Target, ribonuclease VapC from bacteria: MAHARLRCSASASRTGQSRANHPRRPRRGPGRVSLYVDSSALLKRYIDEPGSAAAVEWLESDSDLITGRHTLVEVRRNLARLLRAPELARVKRAFGADLGSFGIVELDAATCELAATIAETSRVRSLDALHLGAAHRVGGSAIGFLTFDLLQAQAARALGFSVVGA

Starting binder: REEEDEAARASRRAALEFMRAIYKRFFNLMREAGDPEAAREVSDAFRELLRGGGSAEARADFIDSIVDRFERHQRRRRRRRRR

The predicted pose of the binder on its target:
């Protein structure tokens, strides 16, 4: 983590399909696939670390990007730990704009029940189980799951997800 | 050519084991809350998943159905507690 080099790319100045945050219909076109993105994978867009080039390639694909509401907390915390003003302010704005094009899964009671069931049968951390539970809300495991964490990838594969990244 | 990918069968079995765990959890939640109709609906959804062969699409439909049942149950429970 302390090795972080700022990776503020032009892609961070995302265009906003302002409808990208709404979990519904208009974006469902033929040929689009959904890709659930975990927090550590998304962080690689803003902090240069192993896997950043691959992460950016996936994040700039023609996929419908989706993540859990808690990704906001996890990424903002890591940015605050790794960056200082004025870079922190600039990167937070870029992240906020990028997140505006994501579908967001809320961590409601149903999502938490799914995640708890995963946590009972996997060795992943609770926040990682929440990502897997949120991903199930989107497509049951019929979607892609982007992660670079080997334990998370193993858990996602065991649950039937198509894993990319790892 | 007449065989299924062994890895694909193993992946489907693992995913179905998770769906079974989800079914048991939500069934017990509804039964323990005294909502036998909701529990029956959960059981019916799981039966439908198995009849559909457990495909990725059928698994997604199952999760959607379970969540819808749970949310409806939660709304009924809140209305009763406010009374």
């Amino acid at each position: 983590m302390a090795h972080a080099r700022l990776r503020c790319s032009a892609s961070a100045s995302r265009t906003g399909q302002s409808r990208a945050n709404h979990p519904r219909r208009p974006r469902r076109g033929p040929g689009r696939v959904s890709l659930y993105v975990d927090s550590s994978a998304l962080l690689k867009r803003y902090i240069d670390e192993p896997g950043s080039a691959a992460a950016v390639e996936w994040l700039e694909s023609d996929s419908d990007l989706i993540t859990g509401r808690h990704t906001l907390v996890e990424v903002r915390r890591n940015l605050a730990r790794l960056l200082r003003a004025p870079e922190l302010a600039r990167v937070k704005r870029a992240f906020g704009a990028d997140l505006g094009s994501f579908g967001i899964v809320e961590l409601d009671a149903a999502t938490c029940e799914l995640a708890a069931t995963i946590a009972e049968t996997s060795r992943v951390r609770s926040l990682d189980a929440l990502h897997l539970g949120a991903a199930h809300r989107v497509g049951g495991s019929a979607i892609g799951f982007l992660t670079f964490d080997l334990l998370q990838a193993q858990a996602a594969r065991a649950l039937g997800f198509s894993v990319v990244g790892a | 050519r007449e065989e299924e990918d062994e890895a694909a069968r193993a992946s489907r079995r693992a995913a179905l084991e998770f769906m079974r765990a989800i079914y048991k959890r939500f069934f017990n939640l509804m039964r323990e809350a005294g909502d036998p109709e909701a529990a029956r609906e959960v059981s019916d959804a799981f039966r439908e998943l198995l009849r559909g062969g457990g495909s990725a699409e059928a698994r997604a439909d199952f999760i959607d159905s379970i969540v819808d049942r749970f949310e409806r149950h939660q709304r009924r429970r809140r209305r009763r507690r406010r009374r």

Structures and effects on binding here are a prediction model's presumably reasonable estimates, not measurements.

## Candidate 1

Arg25Gln + Asp64Glu + Val67Ile is inferior by the score to the starting binder, which remains the reference. On binder helix 1, neutral Gln25 gives up the salt bridge to target Glu113 and rests against target Thr117. On helix 3, the longer Glu64 reaches the backbone of target Gly140 with a hydrogen bond, while Ile67 trades target Ala110 for Leu114. The pose also moves, so no single replacement can be blamed.

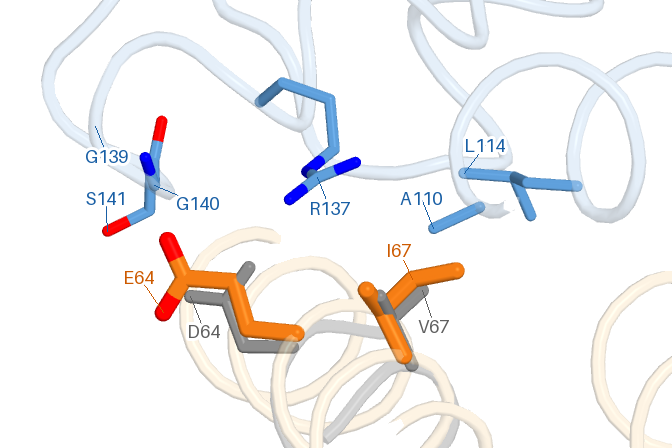
Binder Val67Ile and Asp64Glu near target Leu114, Arg137 and Gly140, with the old binder overlaid on the new pose (old side chains gray, new orange, target blue). Here and below, any dashes link polar atoms that lie close in one sampled model; only those that persist from model to model count as bonds in the text.

## Candidate 2

By the score, Phe18Tyr + Ala21Lys + Ala56Ile is far inferior and is dropped. Binder Phe18 lies against target Thr117, Ile118, His136 and Leu159. Tyr18 keeps only Leu159 of these and turns to Thr121, Ser122 and Ala158. Binder Lys21 meets target Thr121, and position 56 moves from target Ala142 to Gly160. A hydroxyl may suit the largely nonpolar patch around position 18 poorly, though it is not tested alone.

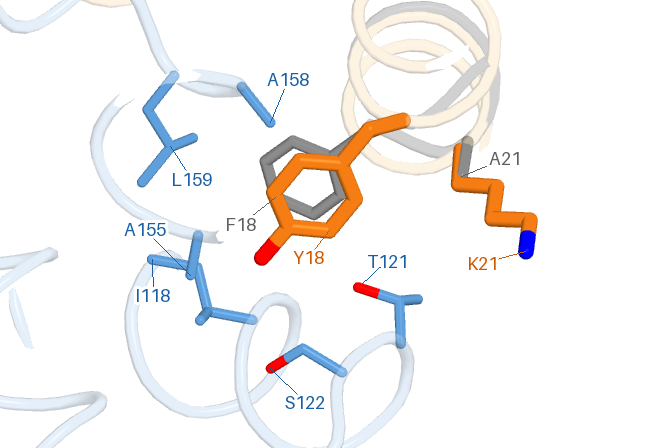
Binder Phe18Tyr and Ala21Lys beside target Ile118, Thr121 and Leu159, with the old binder overlaid.

## Candidate 3

Ile22Met + Arg25Lys + Ala56Ser proves inferior by the score, leaving the reference unchanged. In a shifted pose, binder Met22 exchanges target Leu114 for Ile118, Lys25 pairs with target Glu120 instead of Glu113, and Ser56 sits by target Gly160. Flexible methionine may fit less snugly than branched isoleucine, but these contacts do not single out a cause.

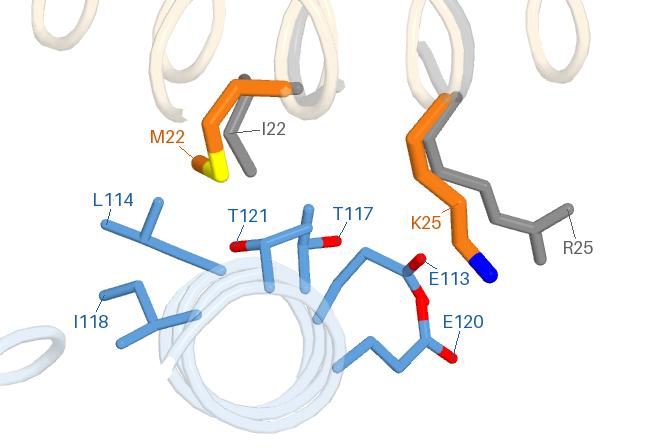
Binder Ile22Met and Arg25Lys, with the old binder overlaid, near target Glu113, Leu114, Ile118 and Glu120.

## Candidate 4

Phe18Leu + Ala21Pro + Phe70Trp is also inferior by the score and is set aside. The pose changes, and the smaller binder Leu18 retains only target Leu159 from the ring's former patch. Binder Trp70 touches target Ala110 but not Ala109. Binder Pro21 contacts target Thr121, yet proline cannot donate the backbone hydrogen bond a helix needs. Thinner packing and a strained helix 1 are both plausible costs.

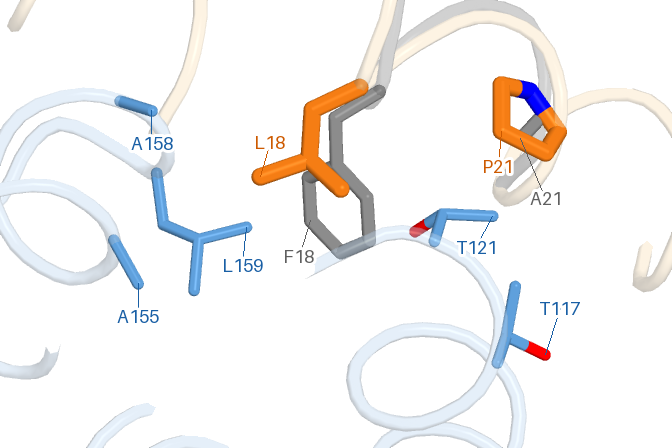
Binder Phe18Leu and Ala21Pro near target Thr117, Thr121 and Leu159, with the old binder superimposed.

## Candidate 5

With Ala14Leu + Phe18Gln + Arg25Glu + Leu29Gln, the binder is far inferior by the score, and the start stays the reference. The model cannot place it reliably, so only the old contacts offer clues. Binder Ala14 grazes target Ala158, and leucine adds bulk there. Glutamines replace nonpolar side chains at 18 and 29, and Glu25 puts a negative charge where arginine pairs with target Glu113. Any of these could contribute.

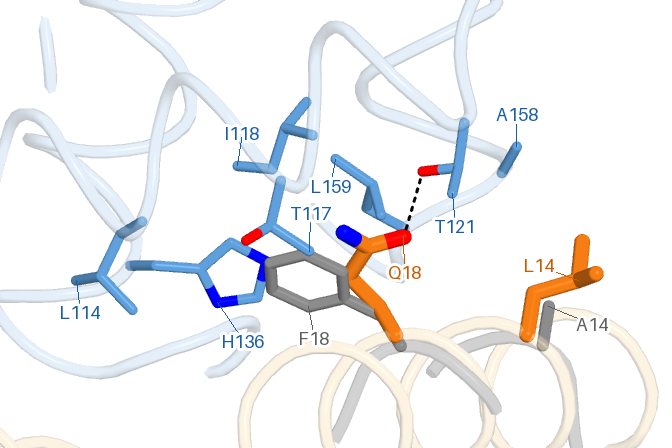
Binder Phe18Gln and Ala14Leu with target Ile118, His136, Ala158 and Leu159.

## Candidate 6

Tyr23Ala is about level with the reference by the score and is not kept. Neither side chain at this helix 1 position touches the target consistently, which probably explains why the ring is dispensable.

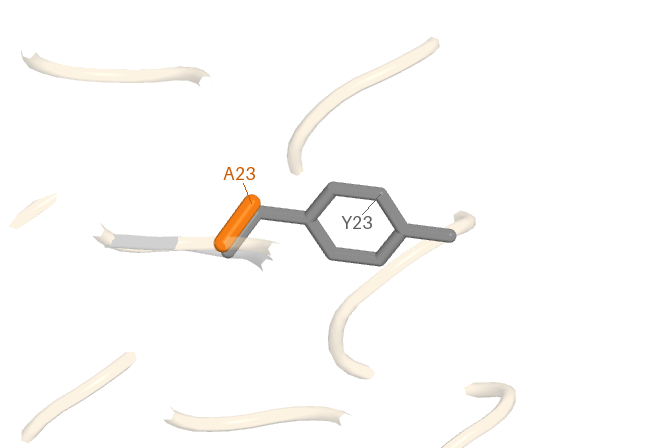
Binder Tyr23Ala, with no target residue near enough to draw.

## Candidate 7

Arg25Lys + Asp64Ser + Gln74Arg is superior by the score and becomes the reference. Binder Lys25 leaves target Glu113 to lie on Thr117 and form a salt bridge with Glu120. Where binder Asp64 only brushes target Arg137, the small Ser64 hydrogen-bonds to the backbone of target His136. Binder Arg74 makes fuller contact with target Ala109.

As the pose shifts, binder Ala15 and Phe18 gain target Ala158 and Met19 gains target Leu159, while binder Phe70 loses target Ala109 and Glu71 loses its salt bridge to target Arg137. Lys25 and the helix 1 gains also appear in candidate 3, so they do not ensure an improvement.

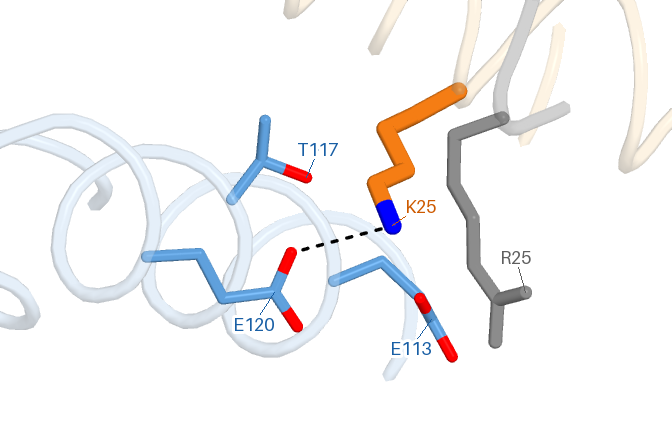
Binder Arg25Lys among target Glu113, Thr117 and Glu120.

## Candidate 8

The single replacement Phe70Tyr is superior by the score and is carried forward. On binder helix 3, Phe70 contacts target Ala110 and Glu113, whereas Tyr70 holds only Ala110. The contacts do not explain the gain. Perhaps a ring with a polar tip is more comfortable beside this partly charged surface.

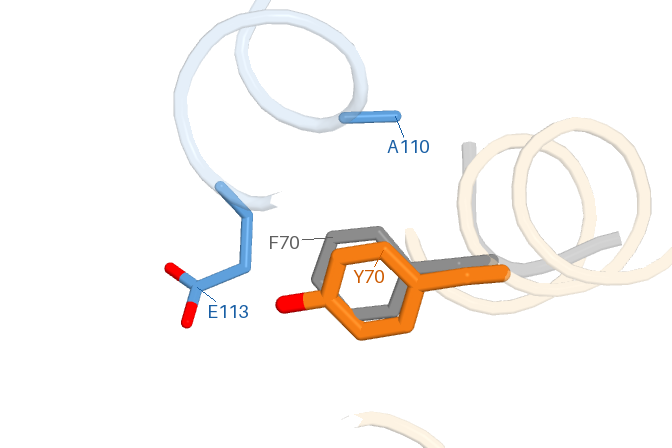
Binder Phe70Tyr next to target Ala110 and Glu113.

## Candidate 9

Arg59Leu comes out far inferior by the score and is discarded. In the reference, binder Arg59 hydrogen-bonds to the backbone of target Arg157 and Ala158, at the end of a helix where carbonyl groups are typically free. Leucine has no side-chain donor, and the prediction no longer settles on a trustworthy pose. This suggests that the arginine anchors helix 3.

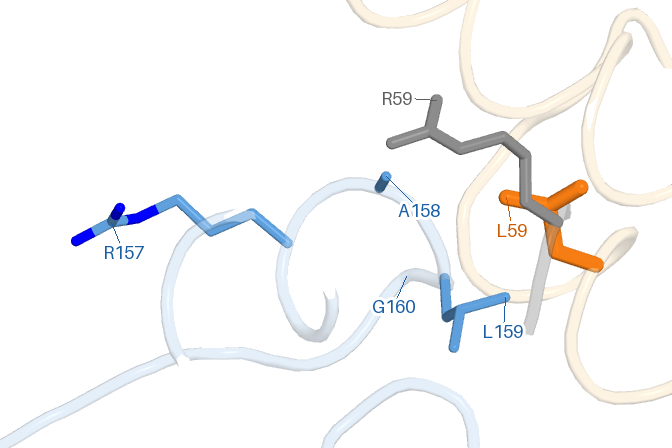
Binder Arg59Leu by target Arg157, Ala158, Leu159 and Gly160.

## Candidate 10

The score finds Asp68Leu roughly equivalent, so the reference stands. Binder Asp68 forms a salt bridge with target Arg137, while Leu68 has no lasting target contact. Binder Glu71 takes over the bridge, which may offset the loss. Binder Ile63 also slips off target Leu159.

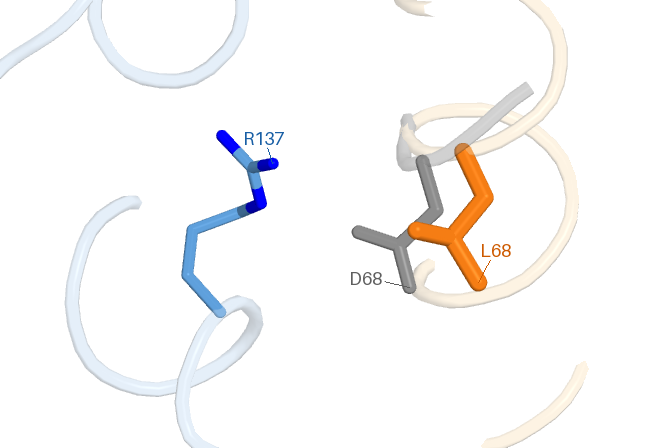
Binder Asp68Leu and target Arg137.

## Candidate 11

Lys25Asn + Arg59Ala + Ala60Thr + Glu71His is far inferior by the score and is not adopted. Binder Asn25 hydrogen-bonds to target Glu113 and Thr117, and His71 replaces a like-charge approach to target Asp108 with a hydrogen bond. However, binder Thr60 only skims target Gly160 and its surroundings, Ile63 loses target Leu159, and Ala59 makes no stable contact. Given candidate 9, losing the arginine's backbone bonds is the likeliest cause.

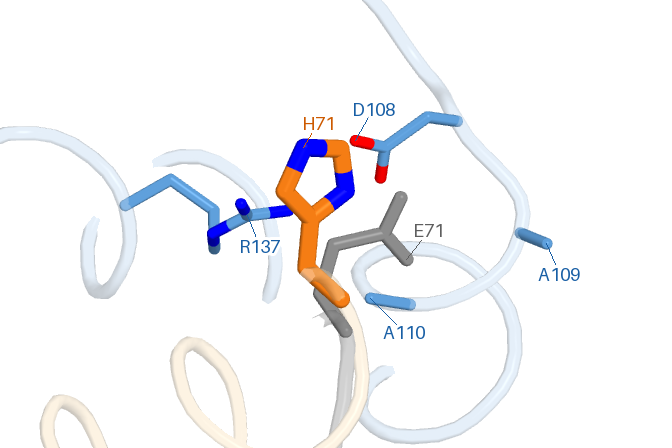
Binder Glu71His near target Asp108, Ala110 and Arg137.

## Candidate 12

Ile63Val leaves the score essentially unchanged and is not retained. One carbon shorter, binder Val63 still rests on target Leu114 and His136 but misses Leu159. Small gains may compensate: binder Phe18 reaches target Ala155, Arg59 meets target Gly160, and the Ala60 backbone hydrogen-bonds to that of target Leu159.

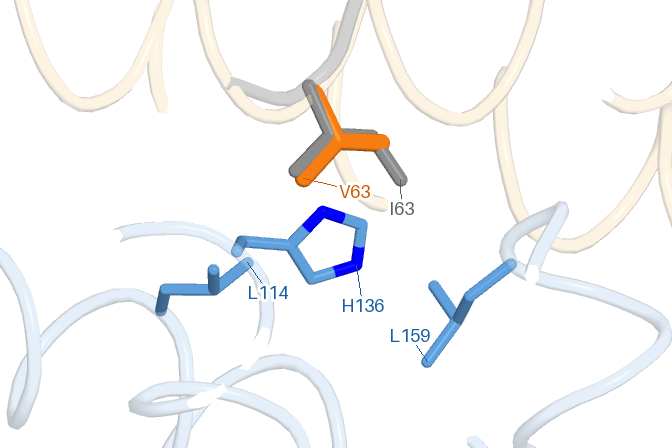
Binder Ile63Val with target Leu114, His136 and Leu159.

## Candidate 13

Ser11Glu + Phe26Tyr + Ala60Ser + Ile63Val is superior by the score and takes over as the reference. Binder Glu11 forms a salt bridge with target Arg157, where serine had no regular partner. Tyr26 keeps ring contact with target Glu113, adds Thr117 and hydrogen-bonds to the Leu114 backbone. Binder Ser60 moves from target Gly160 to the Gly140–Ser141 loop, bonding to the Ser141 backbone and, through its own backbone, to target His136. Val63 again gives up target Leu159.

Binder Lys25 regains its bridge to target Glu120, absent in the preceding reference, although binder Ile22, Ser64 and Val67 each lose a contact. Since Val63 alone is neutral, the new polar pairings probably supply the gain, in unknown shares.

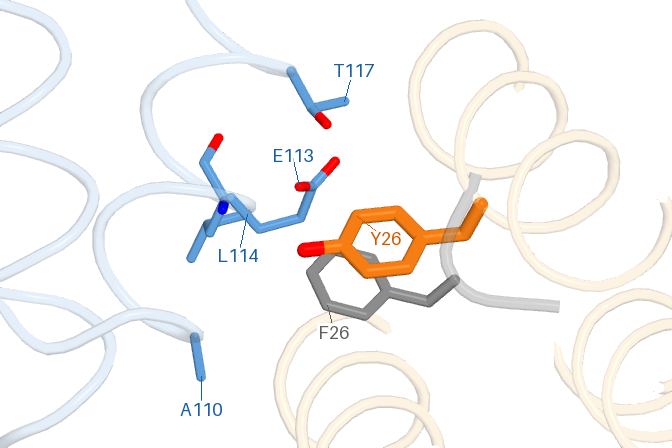
Binder Phe26Tyr beside target Glu113, Leu114 and Thr117.

## Candidate 14

By the score, Arg59Thr is inferior, and the arginine stays. Binder Thr59 leans on target Leu159 but makes neither backbone hydrogen bond to target Arg157 and Ala158. Its hydroxyl is probably too close to the helix to span that distance, suggesting that this position needs reach as well as a donor.

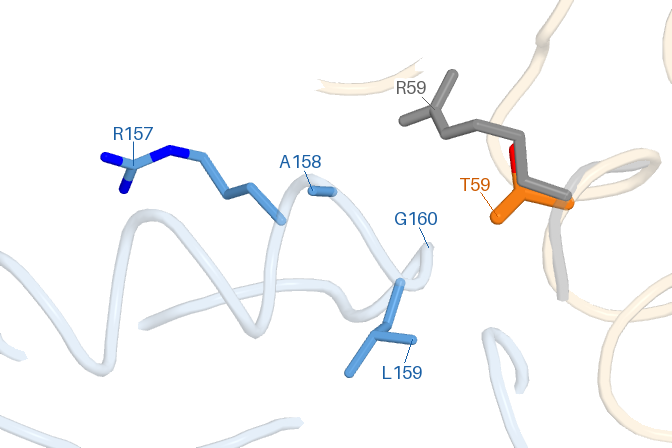
Binder Arg59Thr near target Arg157, Ala158 and Leu159.

## Candidate 15

Asp5Thr + Met30Ala + Ala56Gln is inferior by the score and is not carried forward. Binder positions 5 and 30 have no persistent target contact before or after. Gln56 keeps alanine's contact with target Gly160 and adds hydrogen bonds to its backbone and to target Ser162. Binder Ser64 gains a bond to target His136 as Ser60 loses one, and Glu71 loses its bridge to target Arg137. These losses, or an effect on the binder's fold, may outweigh the additions.

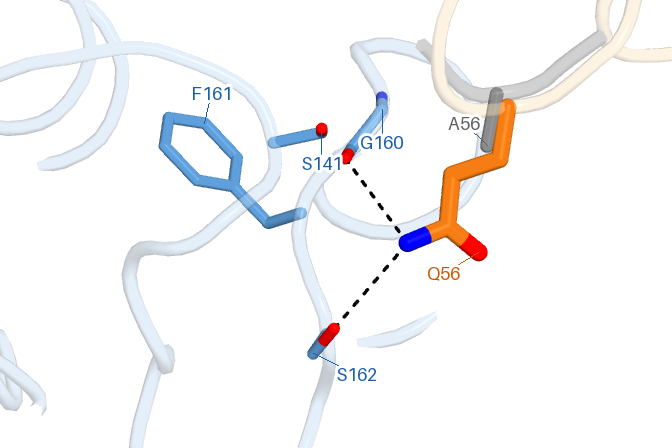
Binder Ala56Gln with target Ser141, Gly160 and Ser162.

## What the predictions favor

Candidate 13 is the best design, far superior to the start by the score, with a confidently predicted interface. It carries Ser11Glu + Arg25Lys + Phe26Tyr + Ala60Ser + Ile63Val + Asp64Ser + Phe70Tyr + Gln74Arg.

Final sequence: REEEDEAARAERRAALEFMRAIYKKYFNLMREAGDPEAAREVSDAFRELLRGGGSAEARSDFVSSIVDRYERHRRRRRRRRRR

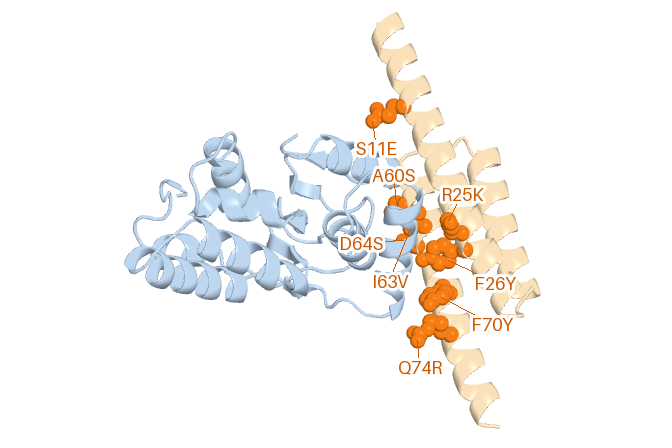
The final complex, with the target pale blue, the binder pale orange and side chains that differ from the start as orange spheres.

The predictions favor nonpolar packing bordered by well-placed polar groups. On binder helix 1, Phe18 covers target Ile118, Ala155, Ala158 and Leu159, supported by Ala15, Met19 and Ile22. Binder Glu11 and Lys25 complement target Arg157 and Glu120, and Tyr26 offers a ring and a donor near target Glu113 and Leu114, though these three are only tested in combinations.

On helix 3, the clearest preferences are arginine at 59, reaching the backbone of target Arg157 and Ala158, and tyrosine at 70, over target Ala110. A small polar residue at 60 suits the target's Gly140–Ser141 loop, valine or isoleucine at 63 covers target Leu114, and an acid at 68 or 71 can pair with target Arg137.

The main thing to avoid is a short or nonpolar side chain at binder position 59. Replacing Phe18 or Ala56, or putting proline in helix 1, also looks unfavorable, on the weaker evidence of combined replacements. Extra hydrogen bonds do not reliably improve predicted binding when existing anchors are lost.